# A nanobody against an ECF sigma factor

The target was an RNA polymerase sigma-70 factor of the ECF subfamily, from Thermoflavifilum.

Target sequence: MKVDEQQCRQWLPAIAAGSEEAYRALFLHVYTPLYRFALSIIKSHEAAEEIVSDVLLKVWQQRERLARIEQIRLYLYVAIKNTALNYQARASKNLLERLEDHPVEWISTSAGPEELFLTAEMQRRIQLAVQQLPPRCRVIYQLIREYGLKHKEVAELLGISQKTVEAQMGIALRKIAEALAPQMDKPVKPEAKQKTPGE

Starting nanobody, numbered sequentially rather than by an antibody scheme: QVQLQESGGGLVQAGGSLRLSCAASGRTFNTYLMAWFRQTPGKEREFVAAIGWSGRLTLYADSVKGRLTISRGNAKNTVSLQMNVLKPDDTAVYYCAANSDFSSDVKWYWGQGTQVTVSS

The two are predicted to dock like this:
Amino acid sequence: MKVDEQQCRQWLPAIAAGSEEAYRALFLHVYTPLYRFALSIIKSHEAAEEIVSDVLLKVWQQRERLARIEQIRLYLYVAIKNTALNYQARASKNLLERLEDHPVEWISTSAGPEELFLTAEMQRRIQLAVQQLPPRCRVIYQLIREYGLKHKEVAELLGISQKTVEAQMGIALRKIAEALAPQMDKPVKPEAKQKTPGE
Amino acid sequence: QVQLQESGGGLVQAGGSLRLSCAASGRTFNTYLMAWFRQTPGKEREFVAAIGWSGRLTLYADSVKGRLTISRGNAKNTVSLQMNVLKPDDTAVYYCAANSDFSSDVKWYWGQGTQVTVSS
């Protein structure tokens, strides 16, 4: 579930000119990913919806100022972060710590093209491996892979260096690869006929 | 896979009312946003109304404000559209839609549609 930077930016000039149709299109595009992100911070469906509503209302109210924003996707995620942290009055933890404690669940039931090449067992093993990642690794991995944020965007959102993002992503990928390469029946391997789509 | 089933369509006189219902089902279905769209033959599908998770956040097309009311059942996988003061221009196939969180791409899942016909 990803926010498309280019699509959102294409709507902004019309929104600034007062187009409710363009605003509805933006709303329908960003609601679900922003809601899931808010929920990962606040852990309440009611509060998460309130936070998303507040952020989207501000987009309309400040539409003329936002018409030329270069990074609308990052703006939206930062706005959700700030609104959610303020909602919890004097938050005792920063965003990374909040996400580490209550991670967004990775959903793999999608029938996307790349997922058509995976068996149900491989998908289950990947899900388990991601959930077993160190919390910092898991948060960074999910923001990049699930939310589609670039390394620079994740760094800015979490208040960490890009080098830290890269290092944590590297650790995550290694641990996932290790978890997918078990030492099962190495001397006697059952014939595993893998279905290779696009043969 | 998400499956959506609409009901409640039919023929009604101008000024009358109908209530459309939709149920979403599937193995693991999260319906954070549900909506109604409508389509007349030869035209593109047009937005009617949307509703968030709790049922408090709603969005309406200008052409239906004050006449149509979207609501969401406690089960979170159902949505209804109360249609009042219907006009001949409201005649269309009405589609239930759900925005999915099952993939890295934003997708809409669509029902089969239910016909609403408003006679003058």

Every structure and binding outcome described here came from prediction, and none was measured.

## CDR2 and the surface around target E49

Round 1 made the replacement L57→D in the binder's CDR2, and predicted affinity fell. The leucine had rested against target F27, Y31, E49 and S53. Aspartate formed hydrogen bonds with Y31 and S53, but lost F27 and brought a negative charge close to E49. The new bonds probably could not pay for the repulsion and the lost nonpolar contact. The starting design remained the parent, the best design so far and the one on which the next round was built.

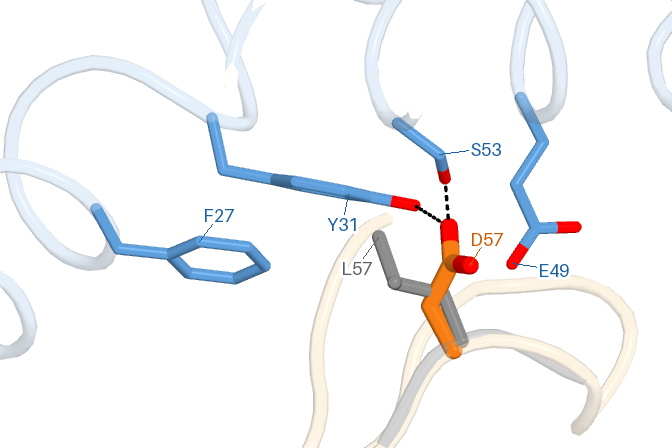
L57→D beside target F27, Y31, E49 and S53, with the old side chain in gray, the new one in orange and target residues in blue. Throughout, dashed lines are the polar contacts of just the one model drawn; the description keeps to bonds found in a majority of the models.

Round 2 combined G52→Y, R56→N and S104→K, for a large predicted loss. The variant could not be placed reliably on the target. In the parent, G52 had grazed target Y31 and E49, R56 had grazed E50, and S104 had no stable partner. A tyrosine may not have fitted in the space left by glycine, but the three effects could not be separated.

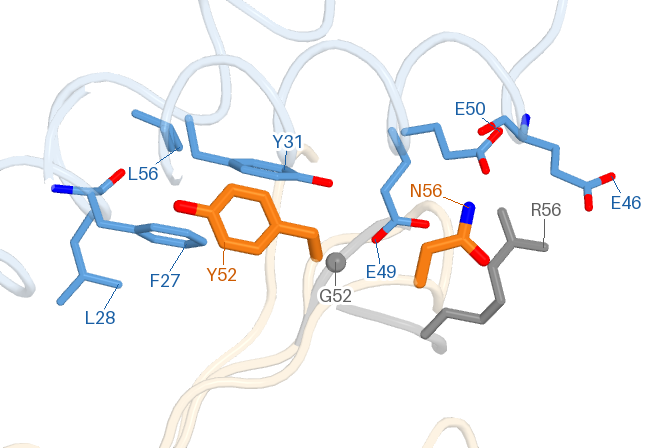
G52→Y and R56→N, with the variant overlaid on the parent's pose near target Y31, E49 and E50.

In round 3, W53→V, R56→Y and F102→L were together predicted to be tolerated, with little net change. Valine kept the backbone hydrogen bonds that linked position 53 to target Y31 and E49. It still touched Y35 and now lay against Y31, but no longer reached H45. Y56 settled against target E49, E50 and S53 and made a backbone hydrogen bond with E49, while position 102 stayed clear of the target.

The pose shifted, giving binder L57 a backbone bond with E49 and parting binder Y32 from target Y35. Gains and losses may have cancelled, and the parent was kept.

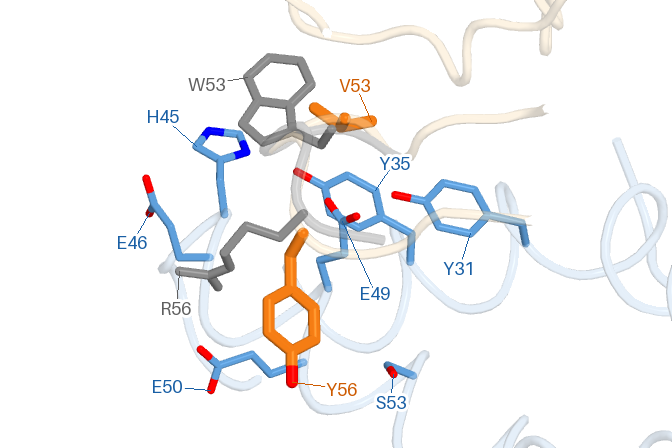
W53→V and R56→Y among target Y31, Y35, H45, E49, E50 and S53.

Round 4 tested S54→T alone, which was predicted to strengthen binding. Serine had hydrogen-bonded to target E49 through both its side chain and the backbone. Threonine preserved that arrangement and added close contact with H45, E46 and E49. It offers the same hydroxyl plus a methyl group, which probably filled spare room without disturbing the polar bonds. This variant became the parent.

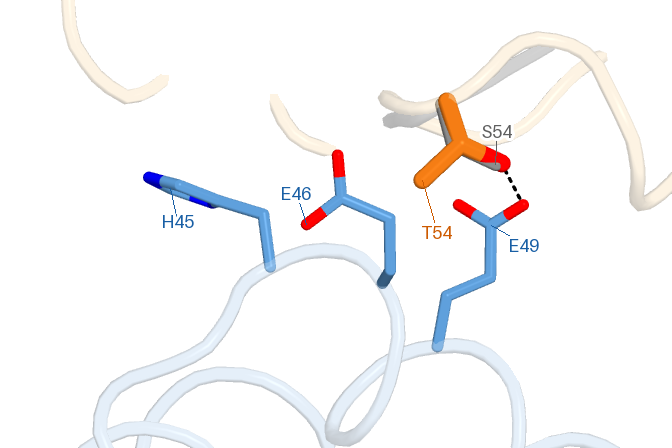
S54→T next to target H45, E46 and E49.

## The hydrophobic patch and the flanking CDR3

Round 5 brought in L33→Q, A50→R and G55→P, which were predicted to destabilize the complex severely. No dependable binding arrangement emerged. Binder L33 had covered target L28 and Y31, while A50 had only brushed L28 and G55 had brushed E49. Polar or charged groups would suit that nonpolar patch poorly, and proline restricts a backbone that glycine leaves flexible. Any of these could have contributed.

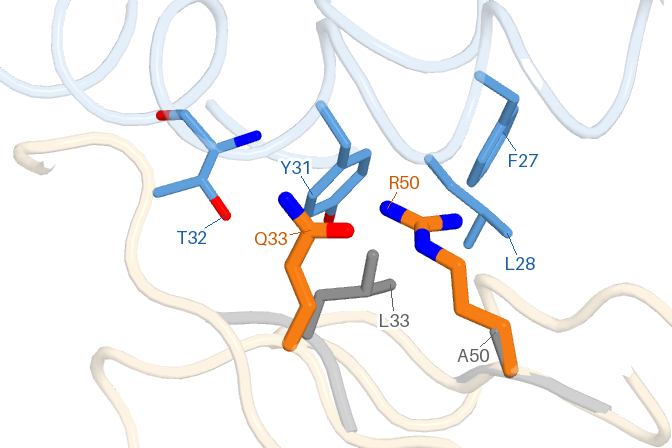
L33→Q and A50→R, with the variant superimposed on the parent's pose beside target F27, L28, Y31 and T32.

With S103→L in round 6, predicted affinity fell sharply. The small CDR3 serine had sat against S110 in a target loop, and the leucine variant had no convincing pose. Greater bulk may have upset the fit of CDR3, although the one modest contact at stake did not explain so large an effect.

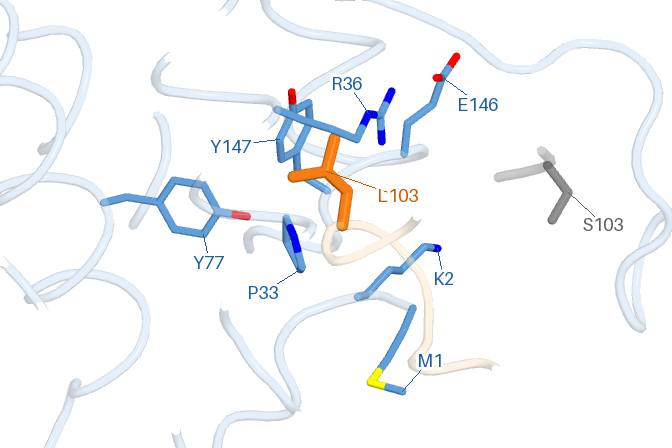
S103→L, with the variant overlaid on the parent's pose near target M1, K2, P33, R36 and E146.

Round 7 joined L33→T, L57→K and F102→L, and the set was predicted to be highly damaging. The binder's position on the target became uncertain. The replacements removed the leucine over target L28 and Y31 and the leucine beside F27 and Y31, and also altered position 102, whose backbone bonded to target S110 in this parent. Lysine might seem a good partner for nearby E49, but in this combination the loss of nonpolar surface plausibly mattered more.

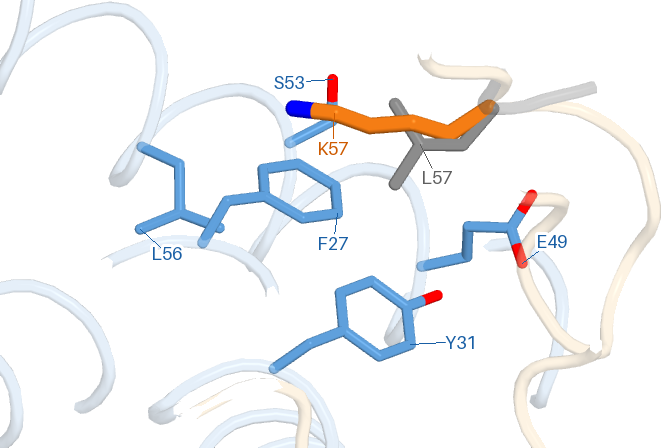
L57→K, with the variant placed on the parent's pose among target F27, Y31, E49 and S53.

The single replacement of round 8, L59→Y, was predicted to weaken binding greatly. L59 had fitted against target R24 and F27, and with tyrosine there no trustworthy complex was obtained. The site probably suited a compact, branched side chain better than a long, rigid ring ending in a hydroxyl.

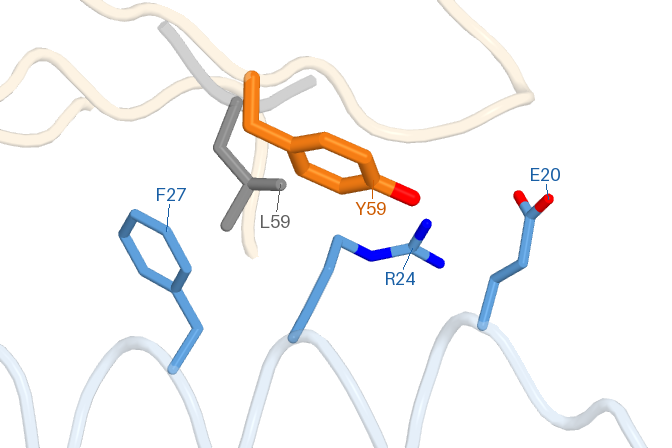
L59→Y, with the variant overlaid on the parent's pose beside target E20, R24 and F27.

## CDR1 and the glycines of CDR2

Round 9 tried F29→I in CDR1 and gave a predicted loss. Neither side chain had a lasting contact with the target, but the nearby binder Y32 lost its hold on target Y35 and R36. The effect therefore seemed indirect, perhaps because isoleucine changed how the loop presented Y32.

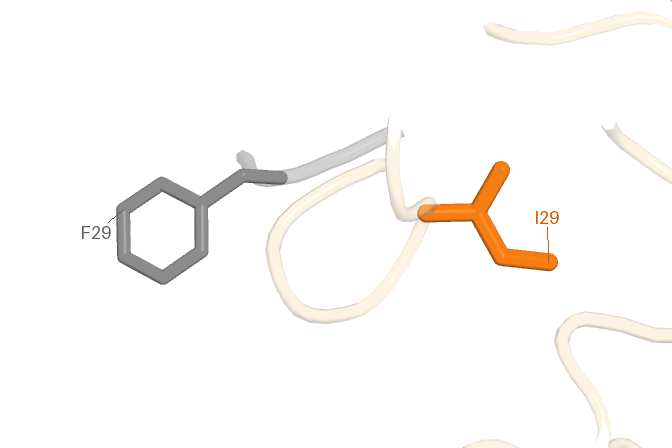
F29→I, with the parent binder overlaid on the new pose and no target residue near enough to be drawn.

Predicted affinity also fell in round 10, with N30→L. Neither asparagine nor leucine engaged the target consistently, so the contacts offered no explanation.

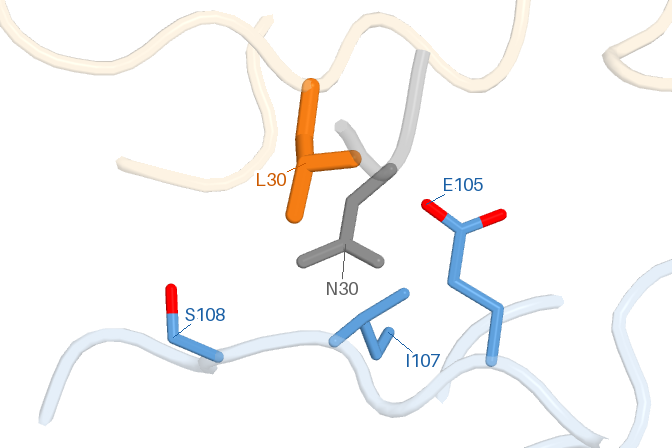
N30→L near target E105, I107 and S108.

Round 11 grouped G52→T, G55→Y and Y109→R, and the result was a steep predicted loss. No reliable pose was found. Both glycines had lain at the edge of contact with target E49, and G52 with Y31 as well, whereas binder Y109 had no regular partner. Adding side chains may have crowded or reshaped the CDR2 turn, though neither glycine was tested alone.

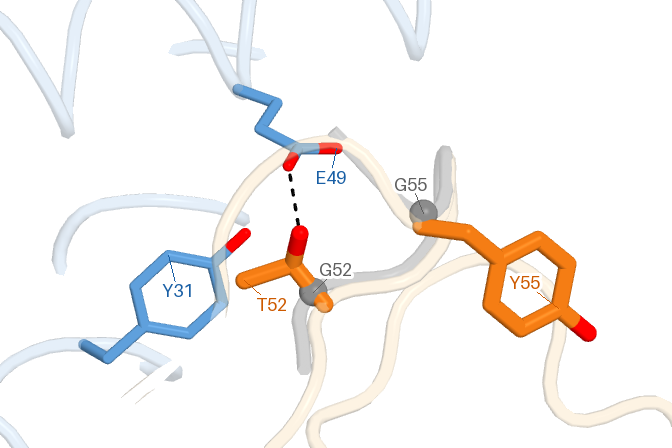
G52→T and G55→Y beside target Y31 and E49.

In round 12, R27→V left predicted affinity about the same. The arginine had only skimmed target T109, and valine made no persistent contact, so the position appeared to contribute little. The replacement was not kept, and the round 4 design was still the parent.

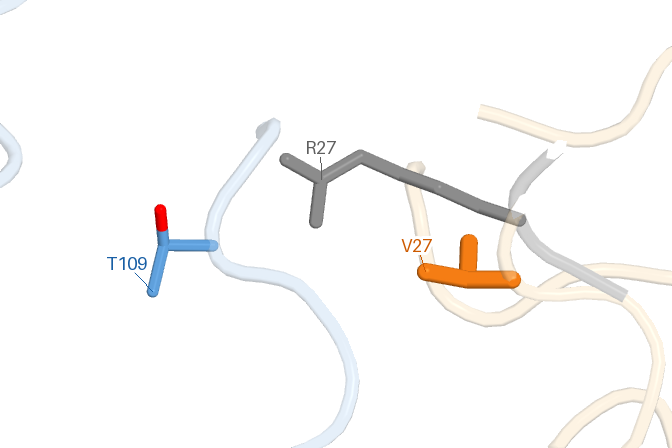
R27→V near target T109.

## CDR2, CDR3 and the target's N-terminus

Round 13 combined R56→G, F102→L and S103→G, which were predicted to be advantageous. Like the arginine before it, G56 made only glancing contact with target E49. Positions 102 and 103 both let go of target S110, and the pose shifted. The contacts did not account for the gain, although a more flexible CDR3 might have let the binder settle better. All three replacements passed into the new parent.

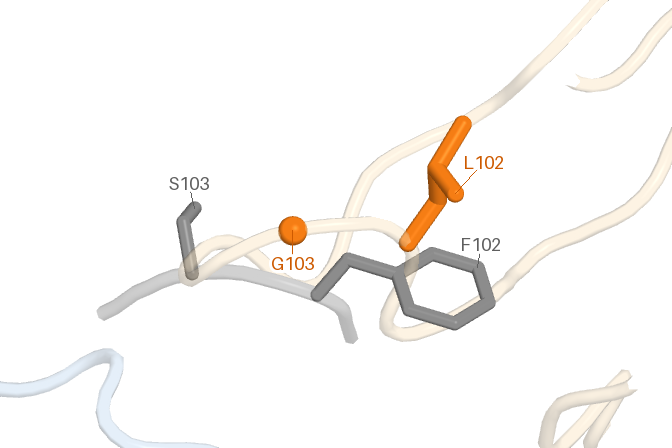
S103→G and F102→L, with the parent binder overlaid on the new pose and no target residue close enough to show.

Round 14 introduced F29→S, W53→Y and G56→F, and predicted affinity rose. Y53 retained the backbone bonds with target Y31 and E49 and the contact with Y35 and H45, although the tryptophan's hydrogen bond to H45 was gone. F56 lay against E49, which glycine had hardly reached. S29 stayed off the target, and its presence here showed that position 29 did not strictly need phenylalanine.

The pose moved again and CDR3 engaged target K2: binder D101 formed a salt bridge with it, G103 made a backbone hydrogen bond, and V106 rested against it. These distant gains may have mattered as much as the local ones, and no single replacement could be credited. The variant became the parent.

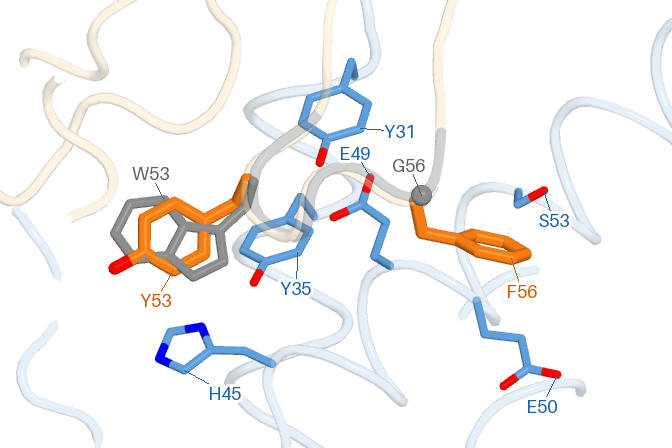
W53→Y and G56→F among target Y31, Y35, H45, E49, E50 and S53.

Round 15 made G55→D, L102→R and G103→M, which were predicted to destabilize the complex markedly. R102 reached target S110, A111 and G112, where leucine had only brushed T109, and both R102 and M103 made backbone bonds with S108. Binder F56 also spread onto target E50 and S53. However, positions 101, 103 and 106 all lost target K2, and D55 gave up the glycine's faint contact with E49. The new contacts were probably a poor exchange for K2, and an aspartate near this acidic surface may have added to the cost.

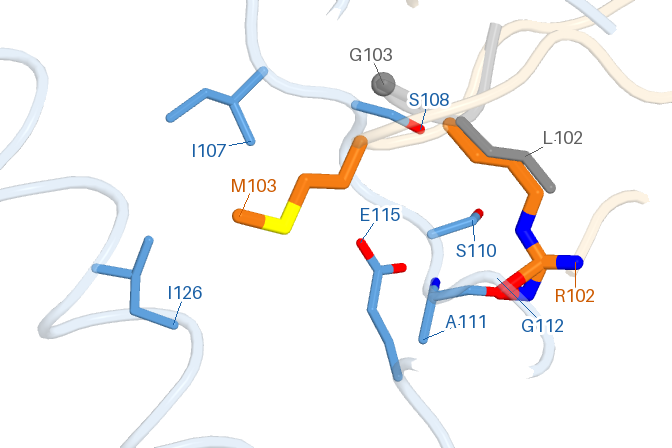
L102→R and G103→M beside target S108, S110, A111 and G112.

Y53→L, tested alone in round 16, was predicted to weaken binding. Leucine kept target H45 and the backbone bond with E49, but lost Y35 and the backbone bond with Y31. Binder F56 gained contacts around E49, E50 and S53, and binder K65 was relieved of a like-charge approach to target R24. Against that, binder L33 left target L28 and D101 lost its bridge to K2. Since valine had been tolerated here alongside other replacements, the likely cause was a poorer seating of the loop rather than the absence of a ring as such.

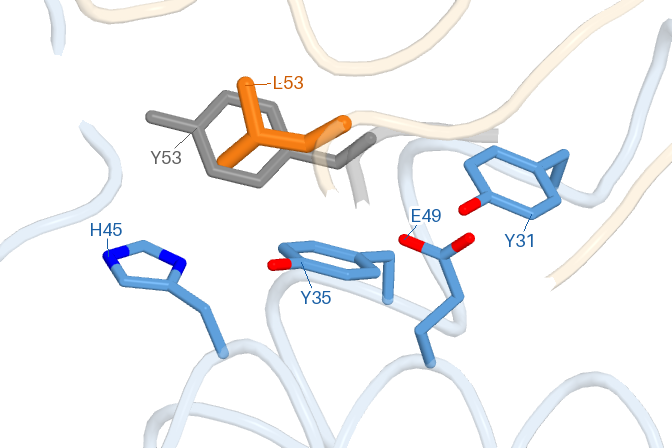
Y53→L beside target Y31, Y35, H45 and E49.

Round 17 combined Y53→D, F56→Y and D101→Y, for a large predicted loss. D53 hydrogen-bonded to target Y35 and H45, but lost the backbone bond with Y31 and put negative charge beside E49. Y56 added a backbone bond with E49 and contact with E50 and S53. Y101 lay against target T32 and R36 and hydrogen-bonded to R36 and the backbone of E146, at the price of the aspartate's salt bridges to K2 and R36.

Binder G103 and V106 also left K2, with V106 moving to target M1 and P33, and binder L33 lost L28. Poorer charge matching plausibly outweighed the many new contacts, and the parent was retained.

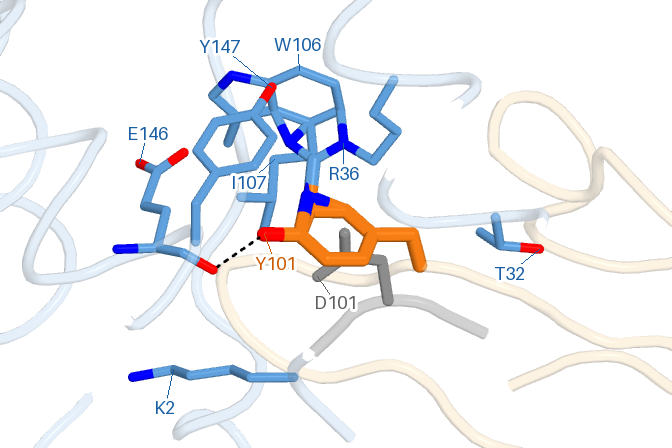
D101→Y among target K2, T32, R36 and E146.

## What this target wants from a binder

The best design was that of round 14, with a confidently modelled interface and far stronger predicted binding than the start. It differed from the start by F29→S, W53→Y, S54→T, R56→F, F102→L and S103→G.

Final sequence: QVQLQESGGGLVQAGGSLRLSCAASGRTSNTYLMAWFRQTPGKEREFVAAIGYTGFLTLYADSVKGRLTISRGNAKNTVSLQMNVLKPDDTAVYYCAANSDLGSDVKWYWGQGTQVTVSS

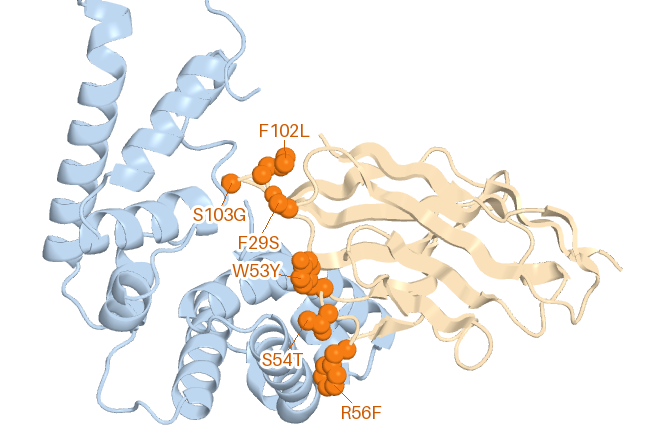
The whole final complex, with the target in pale blue, the binder in pale orange and side chains that differ from the start as orange spheres.

The predictions favored nonpolar cover for target F27, L28, Y31 and the adjoining R24, supplied by binder L33, F47, L57, L59 and W108. Leucine was preferred to aspartate at 57 and to tyrosine at 59.

Around target E49, they favored an uncharged CDR2 rich in hydrogen bonds. Threonine at 54 was the only predicted gain traced to a single replacement. Position 53 did best with a side chain that reached target Y35 and preserved the backbone bond with Y31, as tyrosine and tryptophan did. Position 56 accepted several side chains and ended as phenylalanine.

At the edges, the favored design paired binder D101 with target K2 and R36, D62 with R24, and K65 with E20. Binder Y32 and N99 held target T32, and a small residue at 103, finally glycine, fared better than bulky ones.

The predictions argued against acidic side chains near target E49, polar substitutes for the interface leucines, and trading the K2 contacts for others. Every variant that replaced binder G52 or G55 also fared poorly, though always with other changes present.